Student: The target is the conjugal transfer protein TraR from Chromatiales.

Target sequence: MTILHPHPNLQKLELEHRQLEQHILWSLQHSSNTDDGKLYHLLLQIPPQLWPESLSRYCPSFVATARHRLEKVQAAISQIKLGIYGVCADCEAQIEAERLACDPATQRCKVCAAKAQDIPPELPF

Starting nanobody: QVQLQESGGGLVQPGGSLRLSCAASGSISDYEFAGWYRQPPGKQREWVATINNDGDTPYADSVKGRFAISRDNAKNTVYLQMNDLKPEDTAVYYCNAASRDGESWGQGTQVTVSS

The predicted pose of the binder on its target:
């Protein structure tokens, strides 16, 4: 096996990861709800890889989309590092190159995404 | 759930300006956060700006200094003033309103920056 060059999407995914961290922290910090402030302080003390689990227990709607997106971004980064990036999560076929160009965090090929009702070009966060 | 409708998109030359409006069908002040997102051609949707009820306004680095978000709760409207527009700003722009309990999205308005 030849050593592969880092996938060009890795830099894009890492940039989005940092932006999602900032968005989640900012939103919790600037909420009028005191439980959101407590969640803000909790997240500051743990690695961002653990944030989706913490948010799943006490997820205000205003960060729910960002939480779901963070999960996809983290999965894609992990897949690149493990050498399995671009493999469909459901059927293990190669995800179409155009879908990965549109959304670097795509987890499903076109067929499996259609079964899950996630329509490709207008995916929510 | 509030319904959101964007307007004000169009074709503009580089360096030009546009003002986007997002009209809500009900009280926008019930939503702690409002914001703008955009989807460039062939790419996924990206965050642009957010405003909370206290008037705090973070921006994406790519638009900071050029775009200004505001809200008028009496008119139930969120605005995005876009100045010094660049071809990279070409996208469908979506309005968003969110609270602890719910989130709404508009249908989008096209902005095209081309010479």
């Amino acid at each position: 096996m030849t050593i592969l060059h880092p996938h060009p999407n890795l830099q894009k995914l890492e940039l989005e990861h940092r932006q999602l961290e900032q968005h989640i922290l900012w939103s919790l910090q600037h909420s009028s709800n005191t439980d959101d402030g407590k969640l803000y302080h909790l997240l500051l003390q743990i690695p961002p890889q653990l944030w989706p689990e913490s948010l799943s227990r006490y997820c205000p709607s205003f960060v729910a989309t960002a939480r779901h997106r963070l999960e996809k971004v983290q999965a894609a980064i992990s897949q690149i590092k493990l050498g399995i990036y671009g493999v469909c999560a459901d059927c293990e076929a190669q995800i179409e190159a155009e879908r990965l160009a549109c959304d670097p965090a795509t987890q499903r090929c076109k067929v499996c995404a259609a079964k899950a009702q996630d329509i490709p070009p207008e995916l929510p966060f | 759930q509030v319904q959101l409708q964007e307007s004000g998109g169009g074709l503009v030359q580089p360096g030009g300006s546009l003002r986007l409006s997002c009209a809500a069908s009900g009280s926008i002040s019930d939503y702690e956060f409002a914001g703008w997102y955009r989807q460039p051609p062939g790419k996924q949707r990206e965050w642009v700006a957010t405003i909370n009820n206290d008037g705090d306004t973070p921006y994406a680095d790519s638009v900071k200094g050029r775009f200004a978000i505001s809200r008028d709760n009496a008119k139930n409207t969120v605005y995005l003033q876009m100045n010094d527009l660049k071809p990279e700003d070409t996208a469908v722009y979506y309005c968003n309103a969110a609270s602890r309990d719910g989130e709404s999205w508009g249908q989008g308005t096209q902005v095209t920056v081309s010479s």

Every structure and binding effect discussed here is computed rather than measured.

What does E32R/S99L do, numbering each chain sequentially?

Tutor: It is predicted to diminish binding. Binder Glu32 in CDR1 grazes target His30, Ser31 and Ser32, while Ser99 in CDR3 shares a backbone hydrogen bond with target Phe62. The candidate cannot be placed reliably, so the cause is unclear. The starting design remains our reference, the best so far.

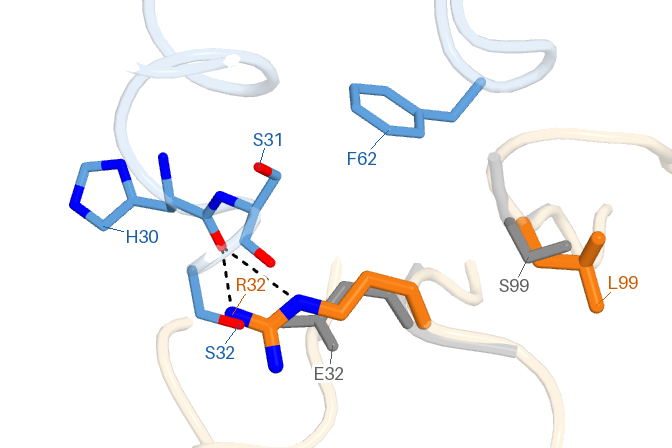
E32R/S99L, with old side chains in gray, new ones in orange, and target His30, Ser31, Ser32 and Phe62 in blue. Here and below, any dashes link polar atoms that lie close in one sampled model; the text counts only contacts that most of the models share.

Student: What about P58L/D101S?

Tutor: This is a poorer predicted binder. In the reference, Pro58 in CDR2 rests against target Trp26, and Asp101 in CDR3 hardly reaches target Ser61. The new binding arrangement is uncertain, and neither substitution can be blamed alone.

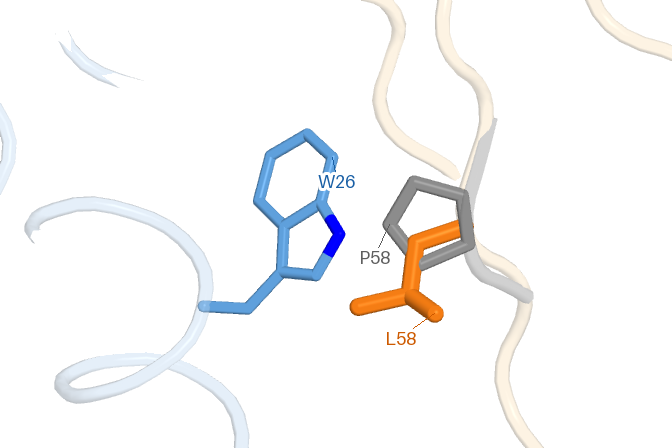
P58L overlaid on the reference pose, beside target Trp26.

Student: And R100H, in CDR3?

Tutor: It is predicted to be damaging. Binder Arg100 forms a salt bridge with target Asp36 and lies against Asn33 and Phe62. Histidine keeps the backbone bonds to target Ser61, but trades Phe62 for Tyr58 and Pro60 and offers Asp36 only a hydrogen bond. Losing the charge pairing probably matters.

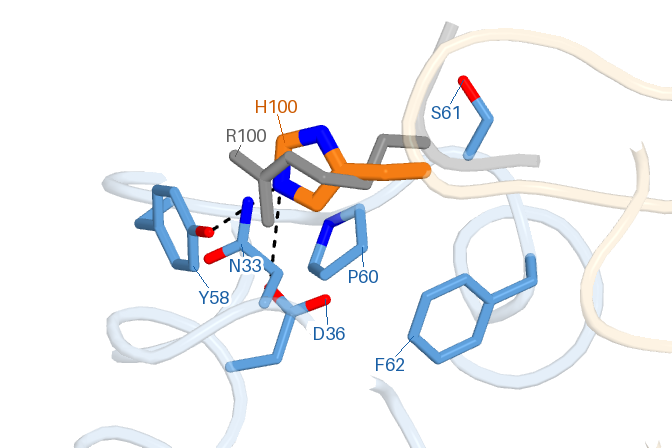
R100H among target Asn33, Asp36, Tyr58, Pro60, Ser61 and Phe62.

Student: How does E32W/E103S fare?

Tutor: Predicted binding diminishes sharply. A bulky ring replaces binder Glu32, and CDR3 loses the Glu103 carboxylate that hydrogen-bonds to target Thr65. Crowding or serine's shorter reach could be responsible, but there is no dependable structure to tell us.

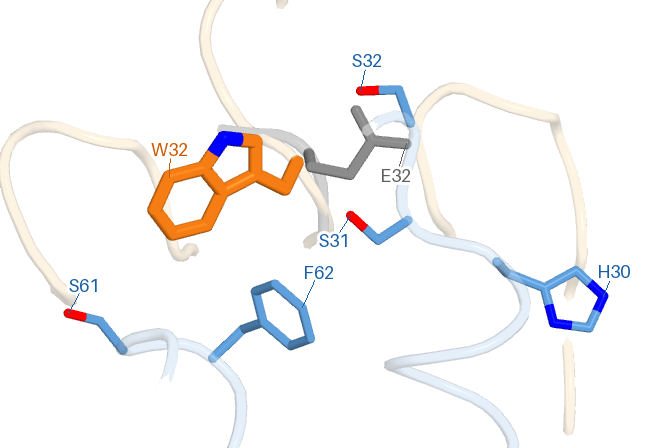
E32W overlaid on the reference pose, near target His30, Ser31 and Ser32.

Student: What happens with F33Y/D56E?

Tutor: The pair is predicted to diminish binding. Binder Phe33 in CDR1 nestles among target Trp26, Ser27, His30, Ser31 and Phe62, and Asp56 in CDR2 touches target Trp26 and His30. An added hydroxyl or a longer acid may fit poorly, though the candidate's placement is unresolved.

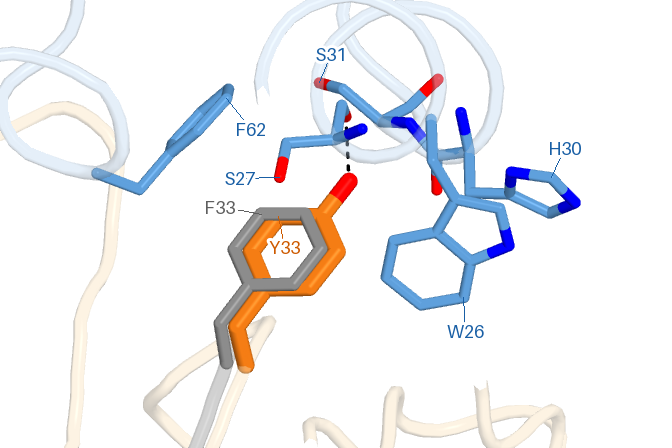
F33Y among target Trp26, Ser27, His30, Ser31 and Phe62.

Student: And P58G/G102R?

Tutor: This is predicted to boost binding greatly, and it becomes the reference. Binder Gly58 gives up most of proline's contact with target Trp26, while Arg102 in CDR3 keeps glycine's backbone bond to target Ser61. Elsewhere, new hydrogen bonds join binder Asn52 to the target's His30 backbone, the binder's Thr57 backbone to target Trp26, and binder Asp61 to target Gln22. Asn52 no longer leans on Trp26. Removing a rigid proline may let CDR2 settle differently, but the two substitutions cannot be credited separately.

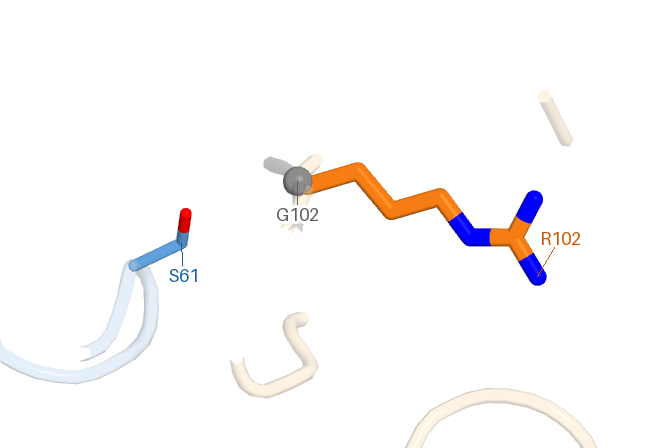
G102R beside target Ser61.

Student: What does S99D do?

Tutor: It is predicted to be tolerated, without a gain, so the reference stays. The bond to target Phe62 survives, as suits an interaction between backbones. Binder Arg45 loses contact with target Pro124 at no evident cost.

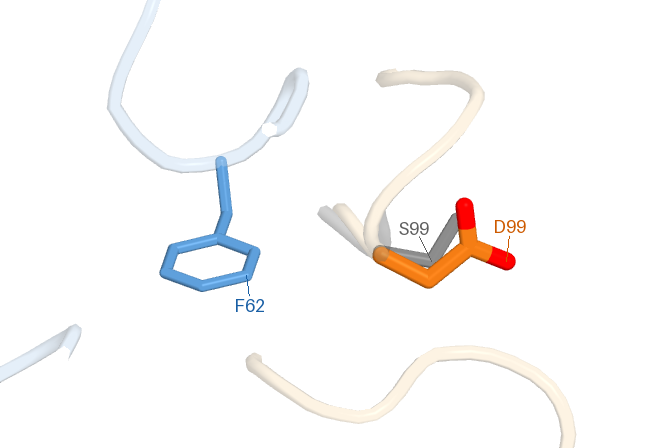
S99D beside target Phe62.

Student: How about D56Q/D101E?

Tutor: Predicted binding is essentially unchanged, and neither is kept. Binder Gln56 meets target His30 as aspartate does, suggesting that the charge is dispensable. Binder Glu101 adds a backbone hydrogen bond to target Ser61, with no net benefit for the pair.

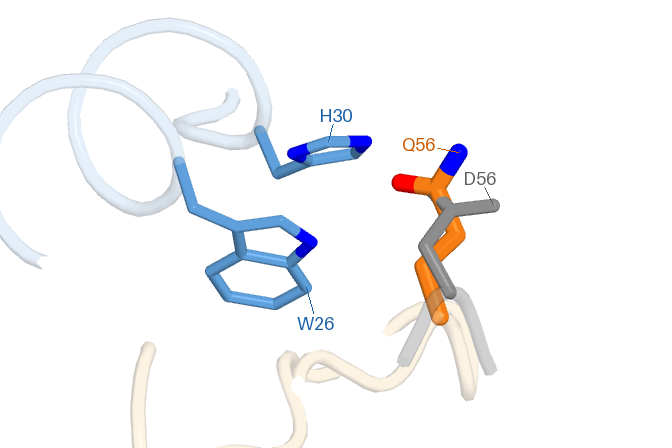
D56Q beside target Trp26 and His30.

Student: And F33W?

Tutor: That is a far poorer predicted binder, with no trustworthy pose. Binder Phe33 fits between the target helix carrying Trp26 and the loop carrying Phe62. Tryptophan's double ring is plausibly too large for that space.

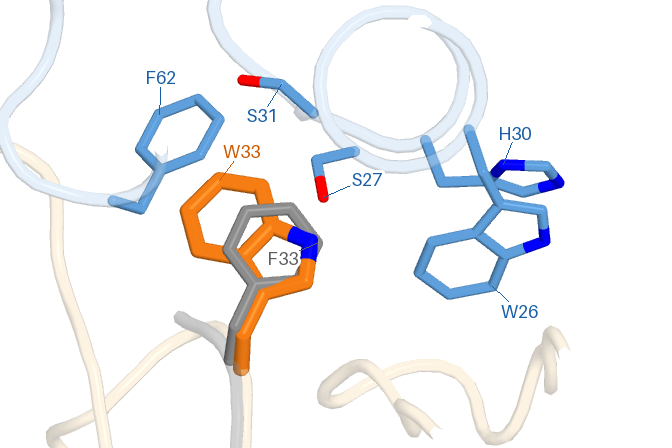
F33W among target Trp26, Ser27, His30, Ser31 and Phe62.

Student: What comes of E32Y/D56S?

Tutor: It is predicted to be damaging. In the current reference, binder Glu32 hydrogen-bonds to both the backbone and side chain of target Ser32. Tyrosine merely rests against target Ser31 and Ser32, while binder Ser56 still touches target His30. The lost bonds are a likely cause, although D56S may contribute.

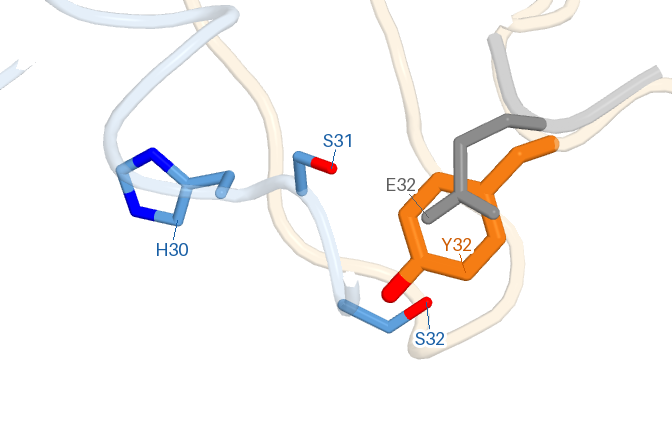
E32Y beside target His30, Ser31 and Ser32.

Student: What about G58L?

Tutor: It is predicted to be highly advantageous, and this candidate becomes the reference. Where glycine only brushes target Trp26, leucine sits against both His23 and Trp26, probably supplying useful nonpolar cover for these neighboring helix rings. Binder Lys43 gains a hydrogen bond to the target's Ala101 backbone, binder Thr50 gains one to target His23, and binder Trp105 meets target Leu123. The binder's Thr57 and Asp61 bonds disappear, as does its Tyr37 contact with His23.

Leucine also appears in the poorer P58L/D101S candidate, but alongside Ser101 and Gly102, so its setting seems to matter.

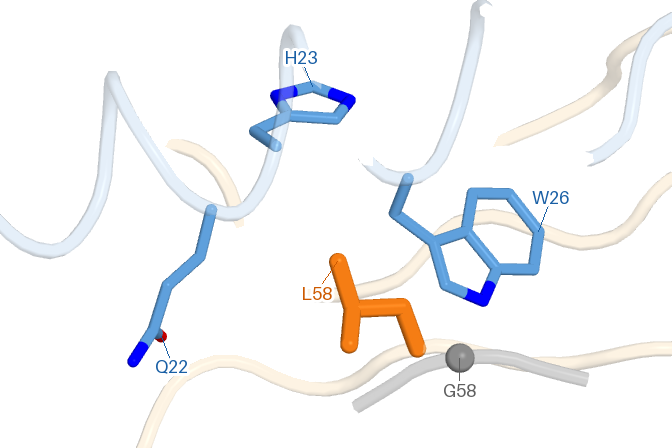
G58L beside target Gln22, His23 and Trp26.

Student: How does L58I/E103L compare?

Tutor: It is predicted to diminish binding severely. Isoleucine branches closer to the backbone and may fit target His23 and Trp26 less well, while the binder's Leu103 side chain cannot hydrogen-bond to target Thr65. Without a reliable pose, both explanations are tentative.

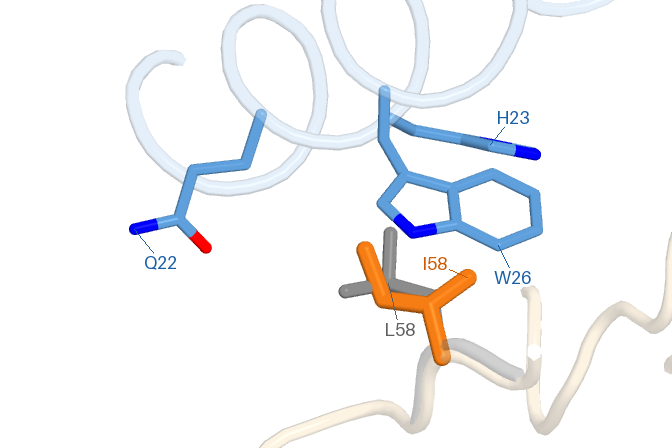
L58I overlaid on the reference pose, beside target Gln22, His23 and Trp26.

Student: And S99V/R100Q?

Tutor: The result is a poorer predicted binder. Binder Val99 pairs its backbone with target Ser61 instead of Phe62. Gln100 hydrogen-bonds to target Ser31 and Asp36, but lacks arginine's salt bridge and its bond to target Tyr58. The binder's Lys43 and Glu103 hydrogen bonds also go. This again suggests that charge matters at position 100, though valine may share the blame.

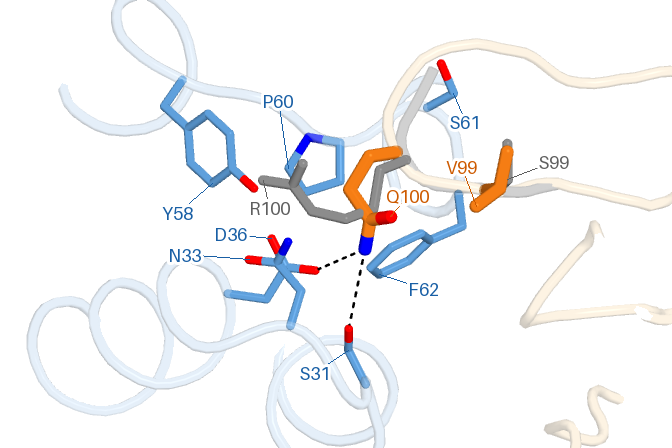
S99V/R100Q among target Ser31, Asp36, Tyr58, Ser61 and Phe62.

Student: What does R100L do?

Tutor: It is predicted to be very damaging. Leucine offers hydrocarbon surface but cannot reproduce arginine's polar bonds to target Asp36 and Tyr58. That may be why no convincing complex emerges.

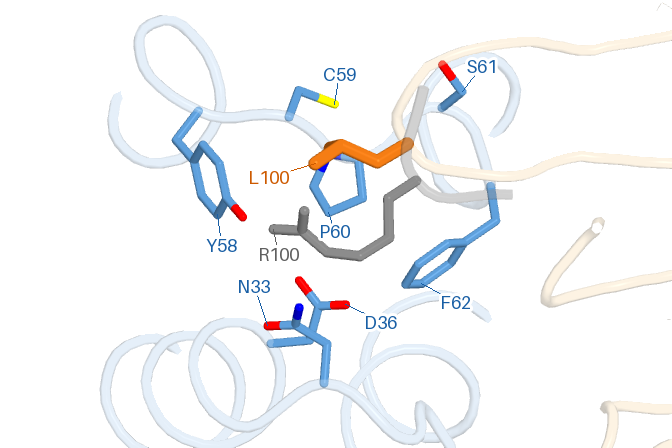
R100L overlaid on the reference pose, near target Asn33, Asp36, Tyr58 and Phe62.

Student: How about L58G/E103Y?

Tutor: Predicted binding diminishes greatly. The binder loses the leucine covering target His23 and Trp26, along with the glutamate bonded to target Thr65, and its placement becomes uncertain. The previous reference accommodates Gly58, so Tyr103 probably adds harm of its own.

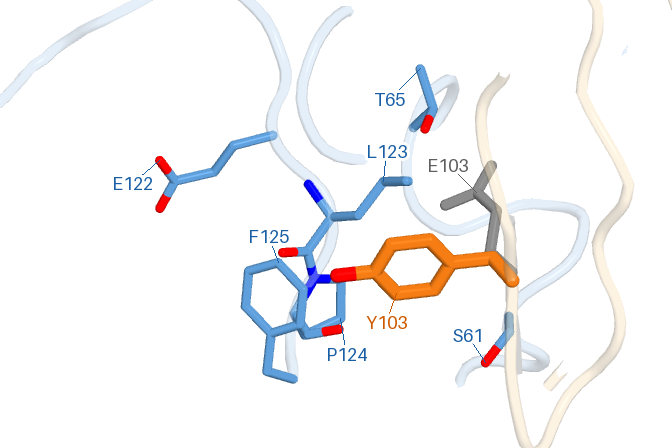
E103Y overlaid on the reference pose, near target Ser61, Thr65, Leu123 and Phe125.

Student: And R100V?

Tutor: This makes a much poorer predicted binder. Its contacts cannot be assigned with confidence, but short, uncharged valine presumably cannot replace arginine's reach to target Asp36 and Tyr58.

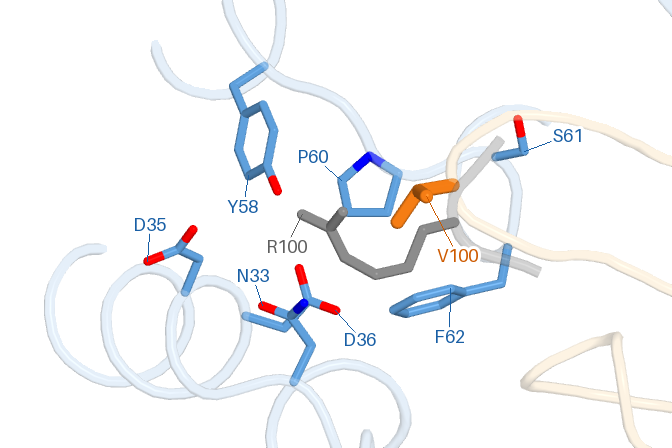
R100V overlaid on the reference pose, near target Asn33, Asp36, Tyr58 and Phe62.

Student: What happens with F33L?

Tutor: It is predicted to diminish binding. Leucine retains contact with target Ser27 and Phe62 but loses Trp26, His30 and Ser31. Binder Asn52 regains its contact with Trp26, apparently too little to compensate. The smaller side chain seems to underfill the site.

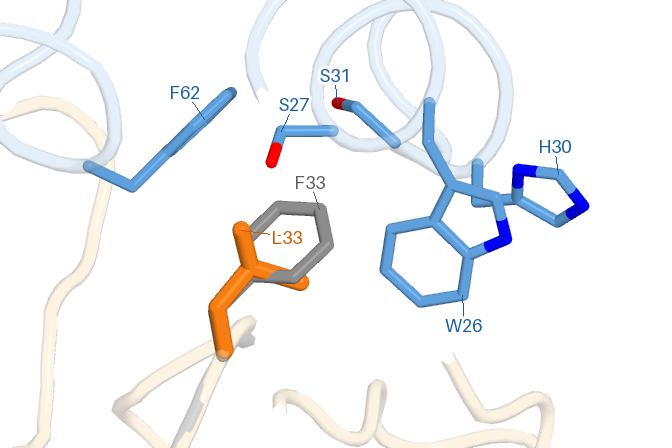
F33L among target Trp26, Ser27, His30, Ser31 and Phe62.

Student: Which design comes out best overall?

Tutor: The one carrying P58L/G102R relative to the start, reached through P58G/G102R and then G58L. It is a far better predicted binder than the starting nanobody, and its interface is modelled with confidence.

Final sequence: QVQLQESGGGLVQPGGSLRLSCAASGSISDYEFAGWYRQPPGKQREWVATINNDGDTLYADSVKGRFAISRDNAKNTVYLQMNDLKPEDTAVYYCNAASRDRESWGQGTQVTVSS

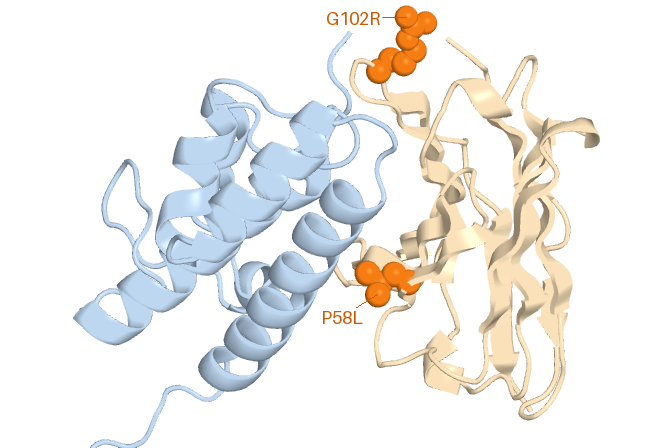
The whole final complex, with the target pale blue, the binder pale orange and the P58L/G102R side chains as orange spheres.

Student: So what does this target want from a binder?

Tutor: The predictions favor well-fitted nonpolar side chains against the target helix bearing His23, Trp26 and His30. Leucine at binder position 58 gives the clearest isolated gain. Position 33 is best served by phenylalanine, which spans that helix and target Phe62. At binder position 100 they favor arginine, whose length and positive charge suit target Asp36 and Tyr58.

Around these, the CDR3 backbone bonds to target Ser61 and Phe62, and framework Lys43 and Gln44 bond to the backbone of target Ala101 and Cys102. Binder Arg102 is carried forward, although its own contribution is unknown. The binder's Glu32 and Glu103 look worth keeping, on evidence from paired substitutions only, while positions 56, 99 and 101 tolerate some polar replacements.

The predictions argue against enlarging or shrinking binder Phe33, stripping the side chain from Leu58, and replacing Arg100, especially with a nonpolar residue.